# Designing a minibinder against the flavodoxin NrdI

The target is the NrdI flavodoxin protein from Candidatus Hepatoplasma crinochetorum.

Target sequence: MKFVYFSLTGNTKKIADKLALFECQEIKKDLFINDKYILIASSVGFGQIQSEVKDFLTKNSKNMIGVIGSGNRNWGQSYCKAAKTIAKDYDVKYFASIELAGTTTQIVELRKNILEYLNGN

Starting binder sequence: SENLTPEEEEDLKTKLILYIMATLDFISFILSQRYYEKVAGKVPVTEEFREKVRKKYRKILTAAWNKLEAMDVKDLKKALKKAKKEYKKVQ

The two are predicted to dock like this:
């Protein structure tokens, strides 16, 4: 199991590091993942998905088990929309929307939910 | 950059806009958190109060997005440099 992320401002990597559950892998051009993974996706604006994430998912969607969103509530209805769209389009678990790098409370709750999901499934 | 197809140029513009907006978004979050801390002794910082502040920043961020969409790559690169400078000021 891995966390996979693409970071514009470092927030998705910080979420993975704070969770401290799995090995982290940054999306790079031509990356192929053989492990099951949870995607940590940045959302900004109106739900646009970064082309780097789109390209990765064309080759790696089969092993994705869920998505964590990083965003800003300032976008209102669009808060974490890119991450939610990915989870919906690929029919995988949407674990949580996290404000940027997340508060301690958000990370503790998210860690618990991930572990419960993995134990129950 | 001067040899980009229209499709490659549009993709680069999109990448630049997203990077600029992610930077401005992070700045807006930092500034809003500082504002809540500053006023907490003067007003109740309820979720309703926070939503009013979010609506204000949403207007600012939306206006910034629309302005960036009208820029060419050269101006977007300048805007990114400016956004990174502003980020350093709030750290």
């Amino acid at each position: 199991m891995k966390f996979v992320y693409f970071s514009l401002t470092g927030n998705t990597k910080k979420i993975a590091d704070k969770l401290a559950l799995f090995e982290c892998q940054e999306i790079k051009k031509d990356l192929f993942i053989n492990d099951k993974y949870i995607l940590i996706a940045s959302s900004v604006g109106f739900g646009q998905i970064q082309s780097e994430v789109k390209d990765f998912l064309t080759k790696n969607s089969k092993n994705m088990i869920g998505v964590i969103g990083s965003g800003n509530r300032n976008w209102g209805q669009s808060y974490c929309k890119a991450a939610k769209t990915i989870a919906k389009d690929y029919d995988v678990k949407y674990f949580a929307s996290i404000e940027l790098a997340g508060t301690t409370t958000q990370i503790v709750e998210l860690r618990k939910n991930i572990l419960e999901y993995l134990n129950g499934n | 950059s001067e040899n980009l197809t229209p499709e490659e140029e549009e993709d680069l513009k999109t990448k630049l806009i997203l990077y600029i907006m992610a930077t401005l978004d992070f700045i807006s979050f930092i500034l809003s958190q500082r504002y809540y801390e500053k006023v907490a002794g003067k007003v109740p910082v309820t979720e309703e109060f926070r939503e009013k502040v979010r609506k204000k920043y949403r207007k600012i961020l939306t206006a910034a997005w629309n302005k960036l969409e009208a820029m060419d790559v050269k101006d977007l690169k300048k805007a990114l440099k400016k956004a990174k400078k502003e980020y350093k000021k709030v750290q």

All structures and binding effects described here are computed predictions, not measurements.

## Step 1: Leu18Phe

Does the edit Leu18Phe, in the binder's first helix, leave the target bound more firmly than the starting design does?

Result: Yes, far more firmly, by prediction. Leu18 rests against the target's Gln50, while Phe18 also reaches Gln48. The broad ring probably covers this glutamine-bearing loop more fully. Elsewhere, binder Phe29 gains contact with target Asn72, and binder Trp65 with target Val44. This design becomes the incumbent, the best so far and the basis for further edits.

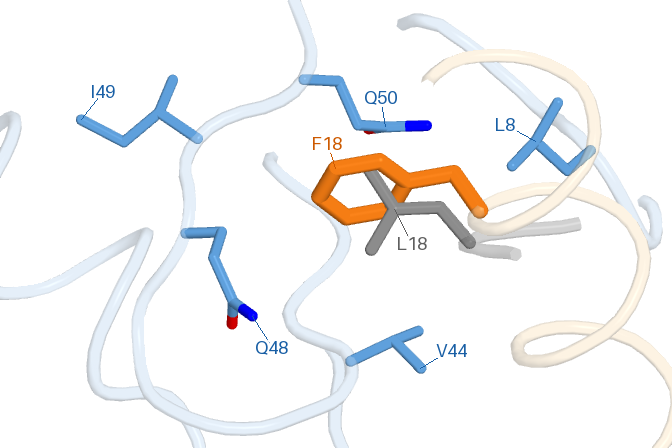
Leu18Phe, with the old side chain in gray, the new one in orange, and target residues Leu8, Val44, Gln48, Ile49 and Gln50 in blue. Only one of the repeated predictions is pictured each time, with dashes for its possible hydrogen bonds; the discussion ignores those that don't recur across predictions.

## Step 2: Phe26Asp

With Phe26Asp in its first helix, how does the binder hold the target compared with the incumbent?

Result: It is predicted to bind more tightly. Phe26 lies against the target's Thr9, Asn11 and Leu100, whereas Asp26 hydrogen-bonds to Thr9 and Asn11. A carboxylate can accept bonds from their hydroxyl and amide groups, so it plausibly suits this spot better than a ring. Binder Asp11 also gains a hydrogen bond to target Ser51, and binder Phe18 meets target Leu8, though binder Phe29 leaves target Asn72. The edit is carried forward.

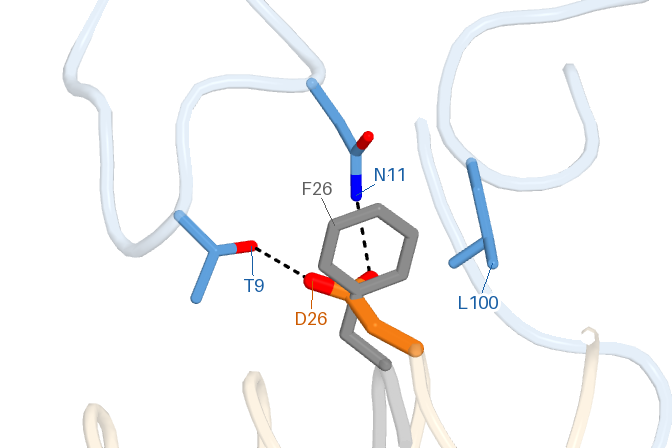
Phe26Asp beside target residues Thr9, Asn11 and Leu100.

## Step 3: Tyr19Lys

How does Tyr19Lys, in the first helix, alter the way the binder recognises the target?

Result: Predicted recognition is about the same. Tyr19 leans on the target's Leu8, while the flexible, charged Lys19 only grazes Leu8 and Thr9. The aromatic contact therefore seems to contribute little. The incumbent keeps Tyr19.

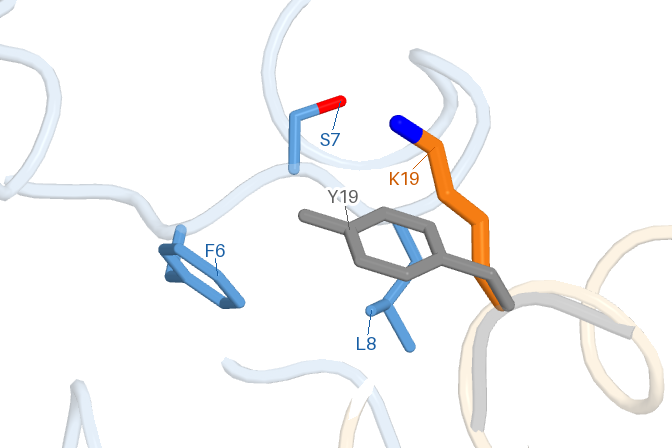
Tyr19Lys with target residues Phe6, Ser7 and Leu8.

## Step 4: Asp26Leu

Does Asp26Leu, in the first helix, leave the binder's affinity intact?

Result: No, predicted affinity drops. Leucine branches much as aspartate does and still touches the target's Thr9, but it cannot supply the hydrogen bonds to Thr9 and Asn11. Together with the phenylalanine comparison, this suggests that the site prefers a polar partner to hydrophobic cover. Asp26 stays.

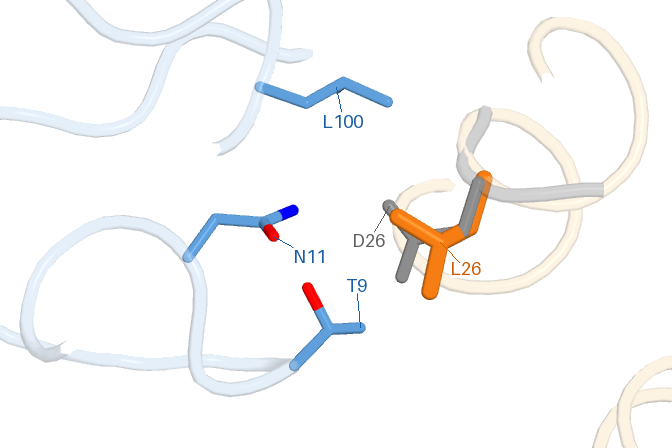
Asp26Leu beside target residues Thr9, Asn11 and Leu100.

## Step 5: Asp26Glu

Could Asp26Glu, at the same binder position, weaken the interaction with the target?

Result: Yes, it is predicted to weaken it. Glu26 keeps the charge and the hydrogen bonds to the target's Thr9 and Asn11, and also presses against Thr9, so the contacts alone do not explain the loss. Its extra methylene may make those bonds more costly to form, through strain or lost freedom of movement. The incumbent retains Asp26.

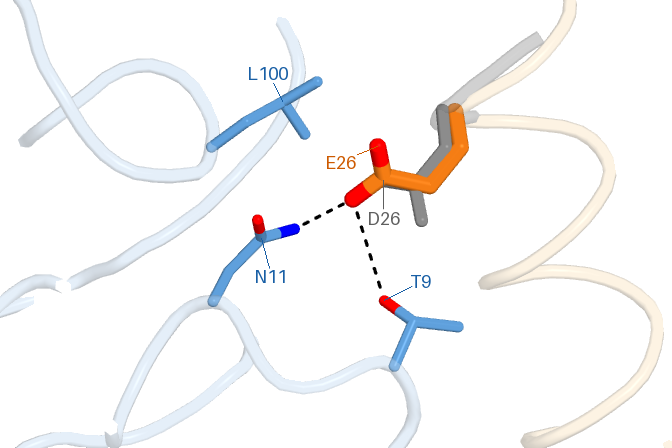
Asp26Glu beside target residues Thr9, Asn11 and Leu100.

## Step 6: Tyr57Thr

Is a binder with Tyr57Thr in its second helix expected to keep, gain or lose binding?

Result: It is expected to keep about the same binding. Both tyrosine and the much smaller threonine touch the target's Asn74, so this contact apparently needs no ring. Tyr57 remains in the incumbent.

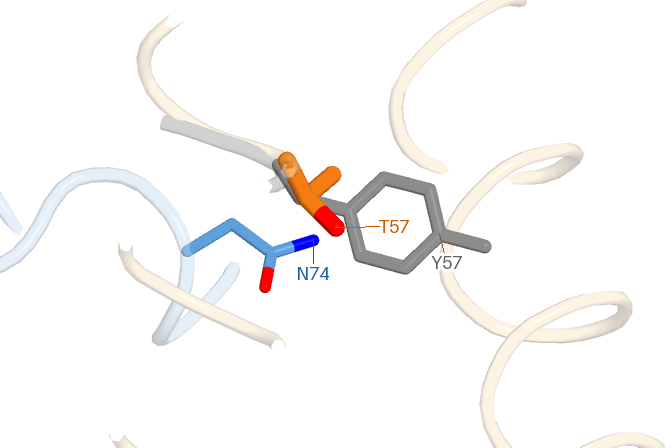
Tyr57Thr next to target residue Asn74.

## Step 7: Arg58Leu

Does Arg58Leu, in the binder's second helix, leave the target bound more firmly than the incumbent does?

Result: No, the modelled hold is about as firm. Arg58 hydrogen-bonds to the backbone of the target's Asn74 and lies along Asn74 and Trp75. Leu58 keeps only the contact with Trp75. Either the hydrogen bond is worth little, or leucine's hydrophobic contact with the indole makes up for it. The edit is set aside.

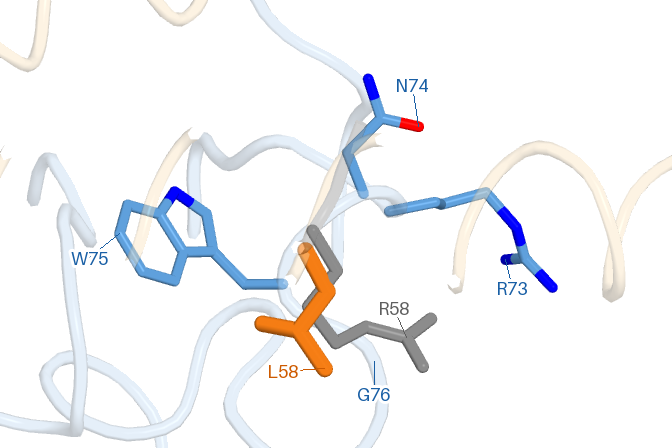
Arg58Leu with target residues Arg73, Asn74, Trp75 and Gly76.

## Step 8: Arg54Leu

How does a binder with Arg54Leu, also in the second helix, hold the target compared with the incumbent?

Result: It is predicted to bind more weakly. Arg54 lies against the target's Arg73 and Asn74, placing its positive charge near that of Arg73. Leu54 touches the same residues without the like charge, which might seem an advantage.

However, binder Arg58 shifts, giving up its contact and backbone hydrogen bond with target Asn74 to bond with the target's Ser78 and Trp75 backbone. That rearrangement may contribute, but step 7 shows that losing Asn74 at position 58 can be tolerated, so the cause is uncertain. Arg54 stays.

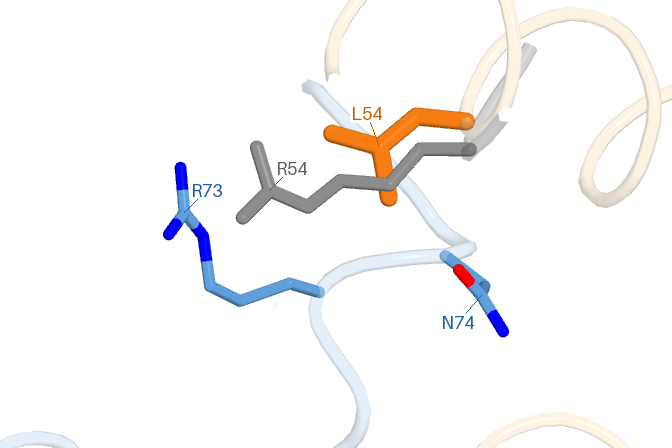
Arg54Leu beside target residues Arg73 and Asn74.

## Step 9: Asp11Gln

What does Asp11Gln, in the binder's first helix, do to recognition of the target?

Result: Computed recognition is essentially unchanged. Asp11 hydrogen-bonds to the target's Ser51, while the longer, neutral Gln11 finds no lasting partner on the target. That bond seems dispensable, perhaps because water serves the serine about as well. The incumbent keeps Asp11.

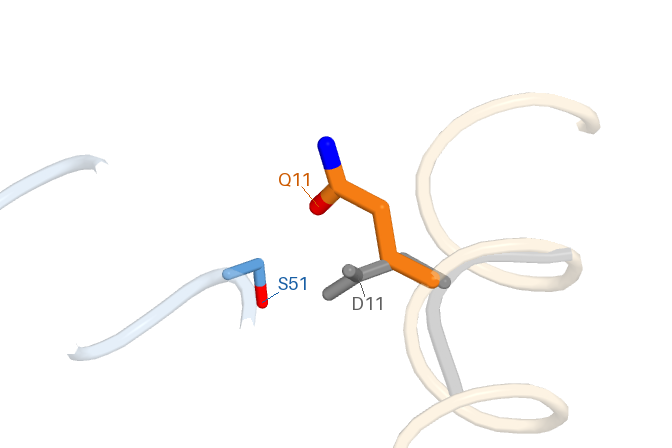
Asp11Gln with target residue Ser51.

## Step 10: Asp25Leu

Is the binder's affinity left intact by Asp25Leu, in the first helix?

Result: No, predicted affinity drops sharply. Asp25 sits against the target's Asn72 and hydrogen-bonds to Asn72 and Trp75. Leu25 touches the target's Val44, Asn72 and Trp75 and makes a backbone hydrogen bond to Asn72, but its side chain cannot hydrogen-bond.

Nearby, binder Ser28 loses its bond to target Asn72, and binder Arg58 loses its bond and packing with target Asn74. Aspartate probably anchors a polar network along this loop that hydrophobic contact cannot replace. Asp25 is retained.

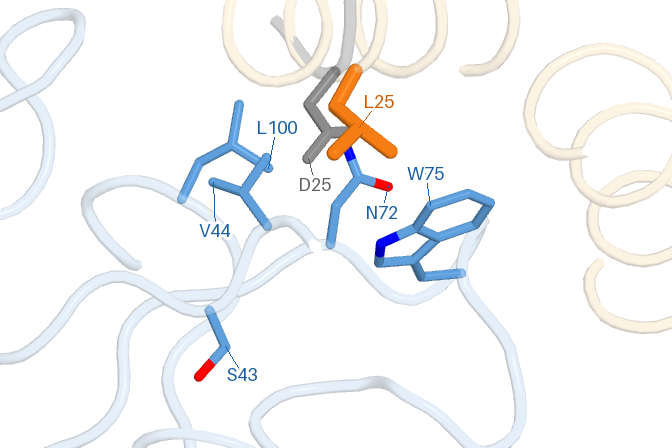
Asp25Leu among target residues Ser43, Val44, Asn72, Trp75 and Leu100.

## Step 11: Arg58Asn

Could Arg58Asn, in the binder's second helix, weaken the interaction?

Result: Unlikely; predicted binding stays similar. Asn58 keeps arginine's hydrogen bond to the backbone of the target's Asn74 but gives up the packing against Asn74 and Trp75. Since leucine keeps some packing without the bond and fares similarly, neither interaction seems essential by itself, nor does the positive charge. Arg58 remains.

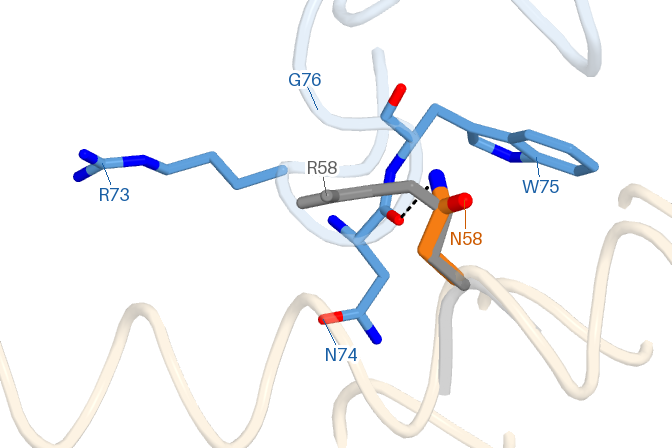
Arg58Asn with target residues Arg73, Asn74, Trp75 and Gly76.

## Step 12: Asp25Asn

With Asp25Asn in its first helix, is the binder expected to keep, gain or lose binding?

Result: It is expected to lose some binding strength. Asn25 preserves the contact with the target's Asn72 and the hydrogen bonds to Asn72 and Trp75, and adds a backbone bond to Asn72, while binder Arg58 stops packing against target Asn74. A neutral amide generally accepts hydrogen bonds less strongly than a carboxylate. That could explain why asparagine falls short of aspartate, and why leucine falls much further. Asp25 stays.

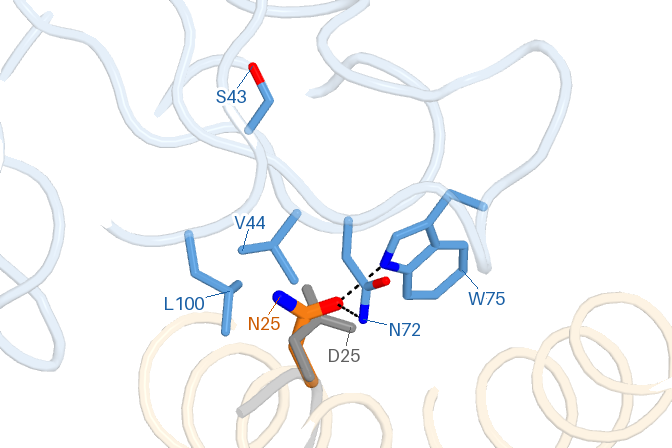
Asp25Asn among target residues Ser43, Val44, Asn72, Trp75 and Leu100.

## Step 13: Tyr57Phe

Does Tyr57Phe, in the second helix, give the binder a firmer hold than the incumbent has?

Result: No, the predicted hold is much the same. The edit removes only the hydroxyl, and the ring still rests on the target's Asn74. As with threonine, the contact survives, which suggests a tolerant position. The incumbent is unchanged.

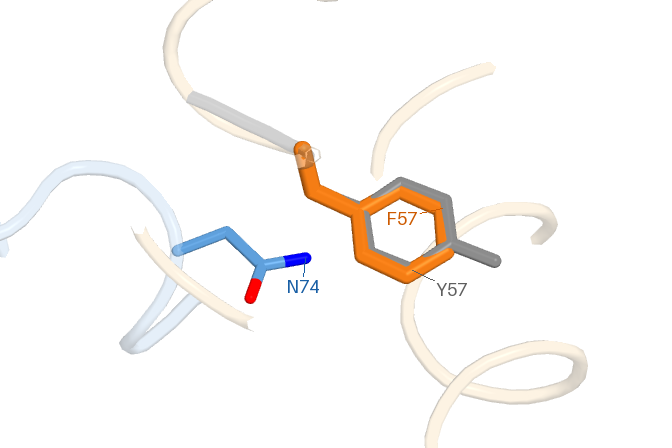
Tyr57Phe next to target residue Asn74.

## Step 14: Thr62Ile

How does a binder carrying Thr62Ile in its second helix compare with the incumbent?

Result: It is predicted to bind about as well. Threonine and isoleucine, both beta-branched, each contact the target's Phe46. A more hydrophobic partner could suit that ring, but isoleucine reaches no further target residue and shows no clear benefit. Thr62 is kept.

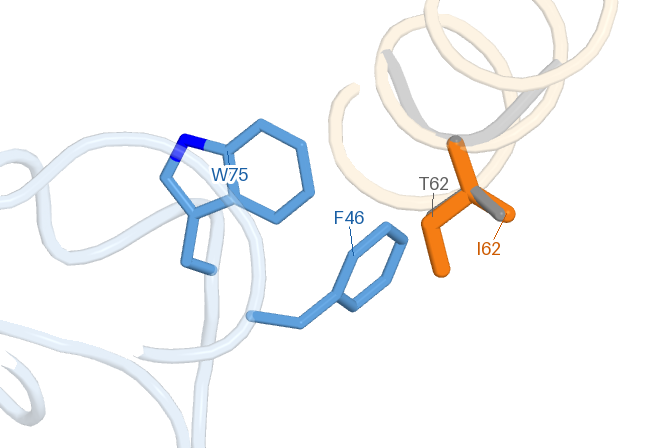
Thr62Ile with target residues Phe46 and Trp75.

## Step 15: Ser32Gln

How does Ser32Gln, in the first helix, alter the way the binder recognises the target?

Result: Predicted recognition improves. Ser32 makes no persistent contact with the target, whereas Gln32 hydrogen-bonds to the target's Asn74. The longer side chain probably spans a gap that serine cannot, and its amide can either donate or accept a bond with asparagine. Binder Leu61 also gains contact with Asn74. This design becomes the incumbent.

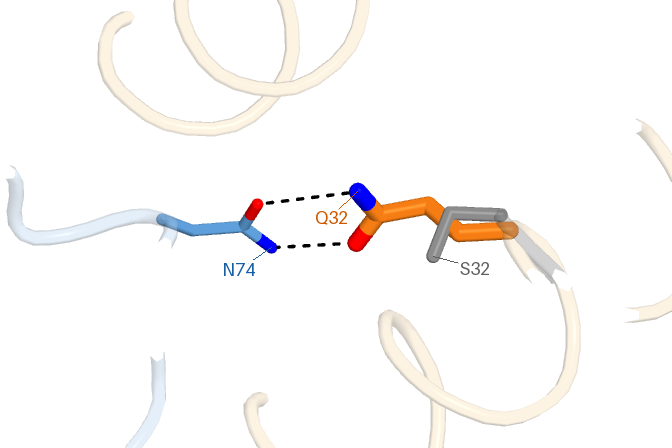
Ser32Gln next to target residue Asn74.

## Step 16: Met21Ile

Does Met21Ile, in the first helix, leave the binder's affinity intact?

Result: Yes, computed affinity is about the same. Both side chains lie against the target's Trp75, so a branched hydrophobic residue apparently serves as well as a flexible one. Binder Trp65 loses touch with target Val44 at no evident cost. The incumbent keeps Met21.

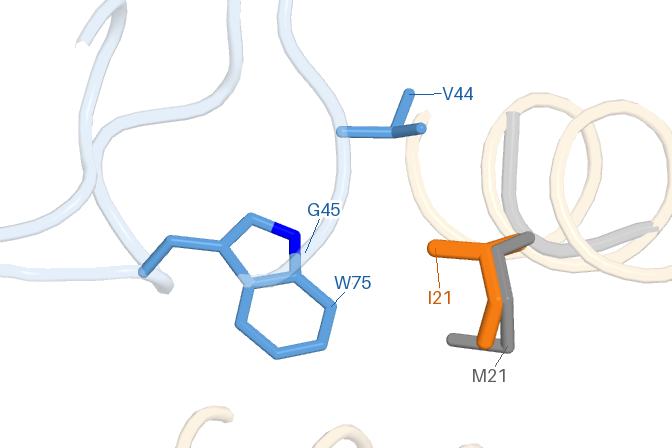
Met21Ile with target residues Val44, Gly45 and Trp75.

## What this target wants from a binder

The best design carries Leu18Phe, Phe26Asp and Ser32Gln. It is predicted to bind far better than the starting design, and its interface is modelled with confidence.

Final binder sequence: SENLTPEEEEDLKTKLIFYIMATLDDISFILQQRYYEKVAGKVPVTEEFREKVRKKYRKILTAAWNKLEAMDVKDLKKALKKAKKEYKKVQ

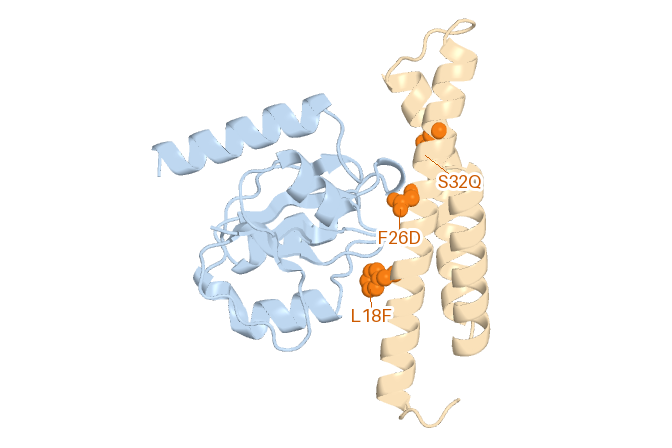
The whole final complex, with the target in pale blue, the binder in pale orange, and the edited side chains Phe18, Asp26 and Gln32 as orange spheres.

The predictions favor a first helix that meets the target's polar groups with side chains of matching chemistry and length. Binder position 25 prefers aspartate, bonding to target Asn72 and Trp75, and so does position 26, bonding to target Thr9 and Asn11. Position 32 benefits from glutamine's reach to target Asn74. The largest predicted gain comes from an aromatic ring at position 18, which in the final model lies against the target's Leu8, Val44, Gln48 and Gln50.

On the second helix, the predictions favor arginine over leucine at binder position 54, despite the target's nearby Arg73. Across both helices, positions 11, 19, 21, 57, 58 and 62 tolerate the replacements tried. Binder Ser28, Phe29, Leu61 and Trp65 are among the other contacts, but their importance is untested.

The predictions argue against leucine in place of either Asp25 or Asp26, against neutralising Asp25, and against lengthening Asp26 or returning it to phenylalanine. At these positions, even a similar side chain with the same hydrogen-bond partners is predicted to bind more weakly.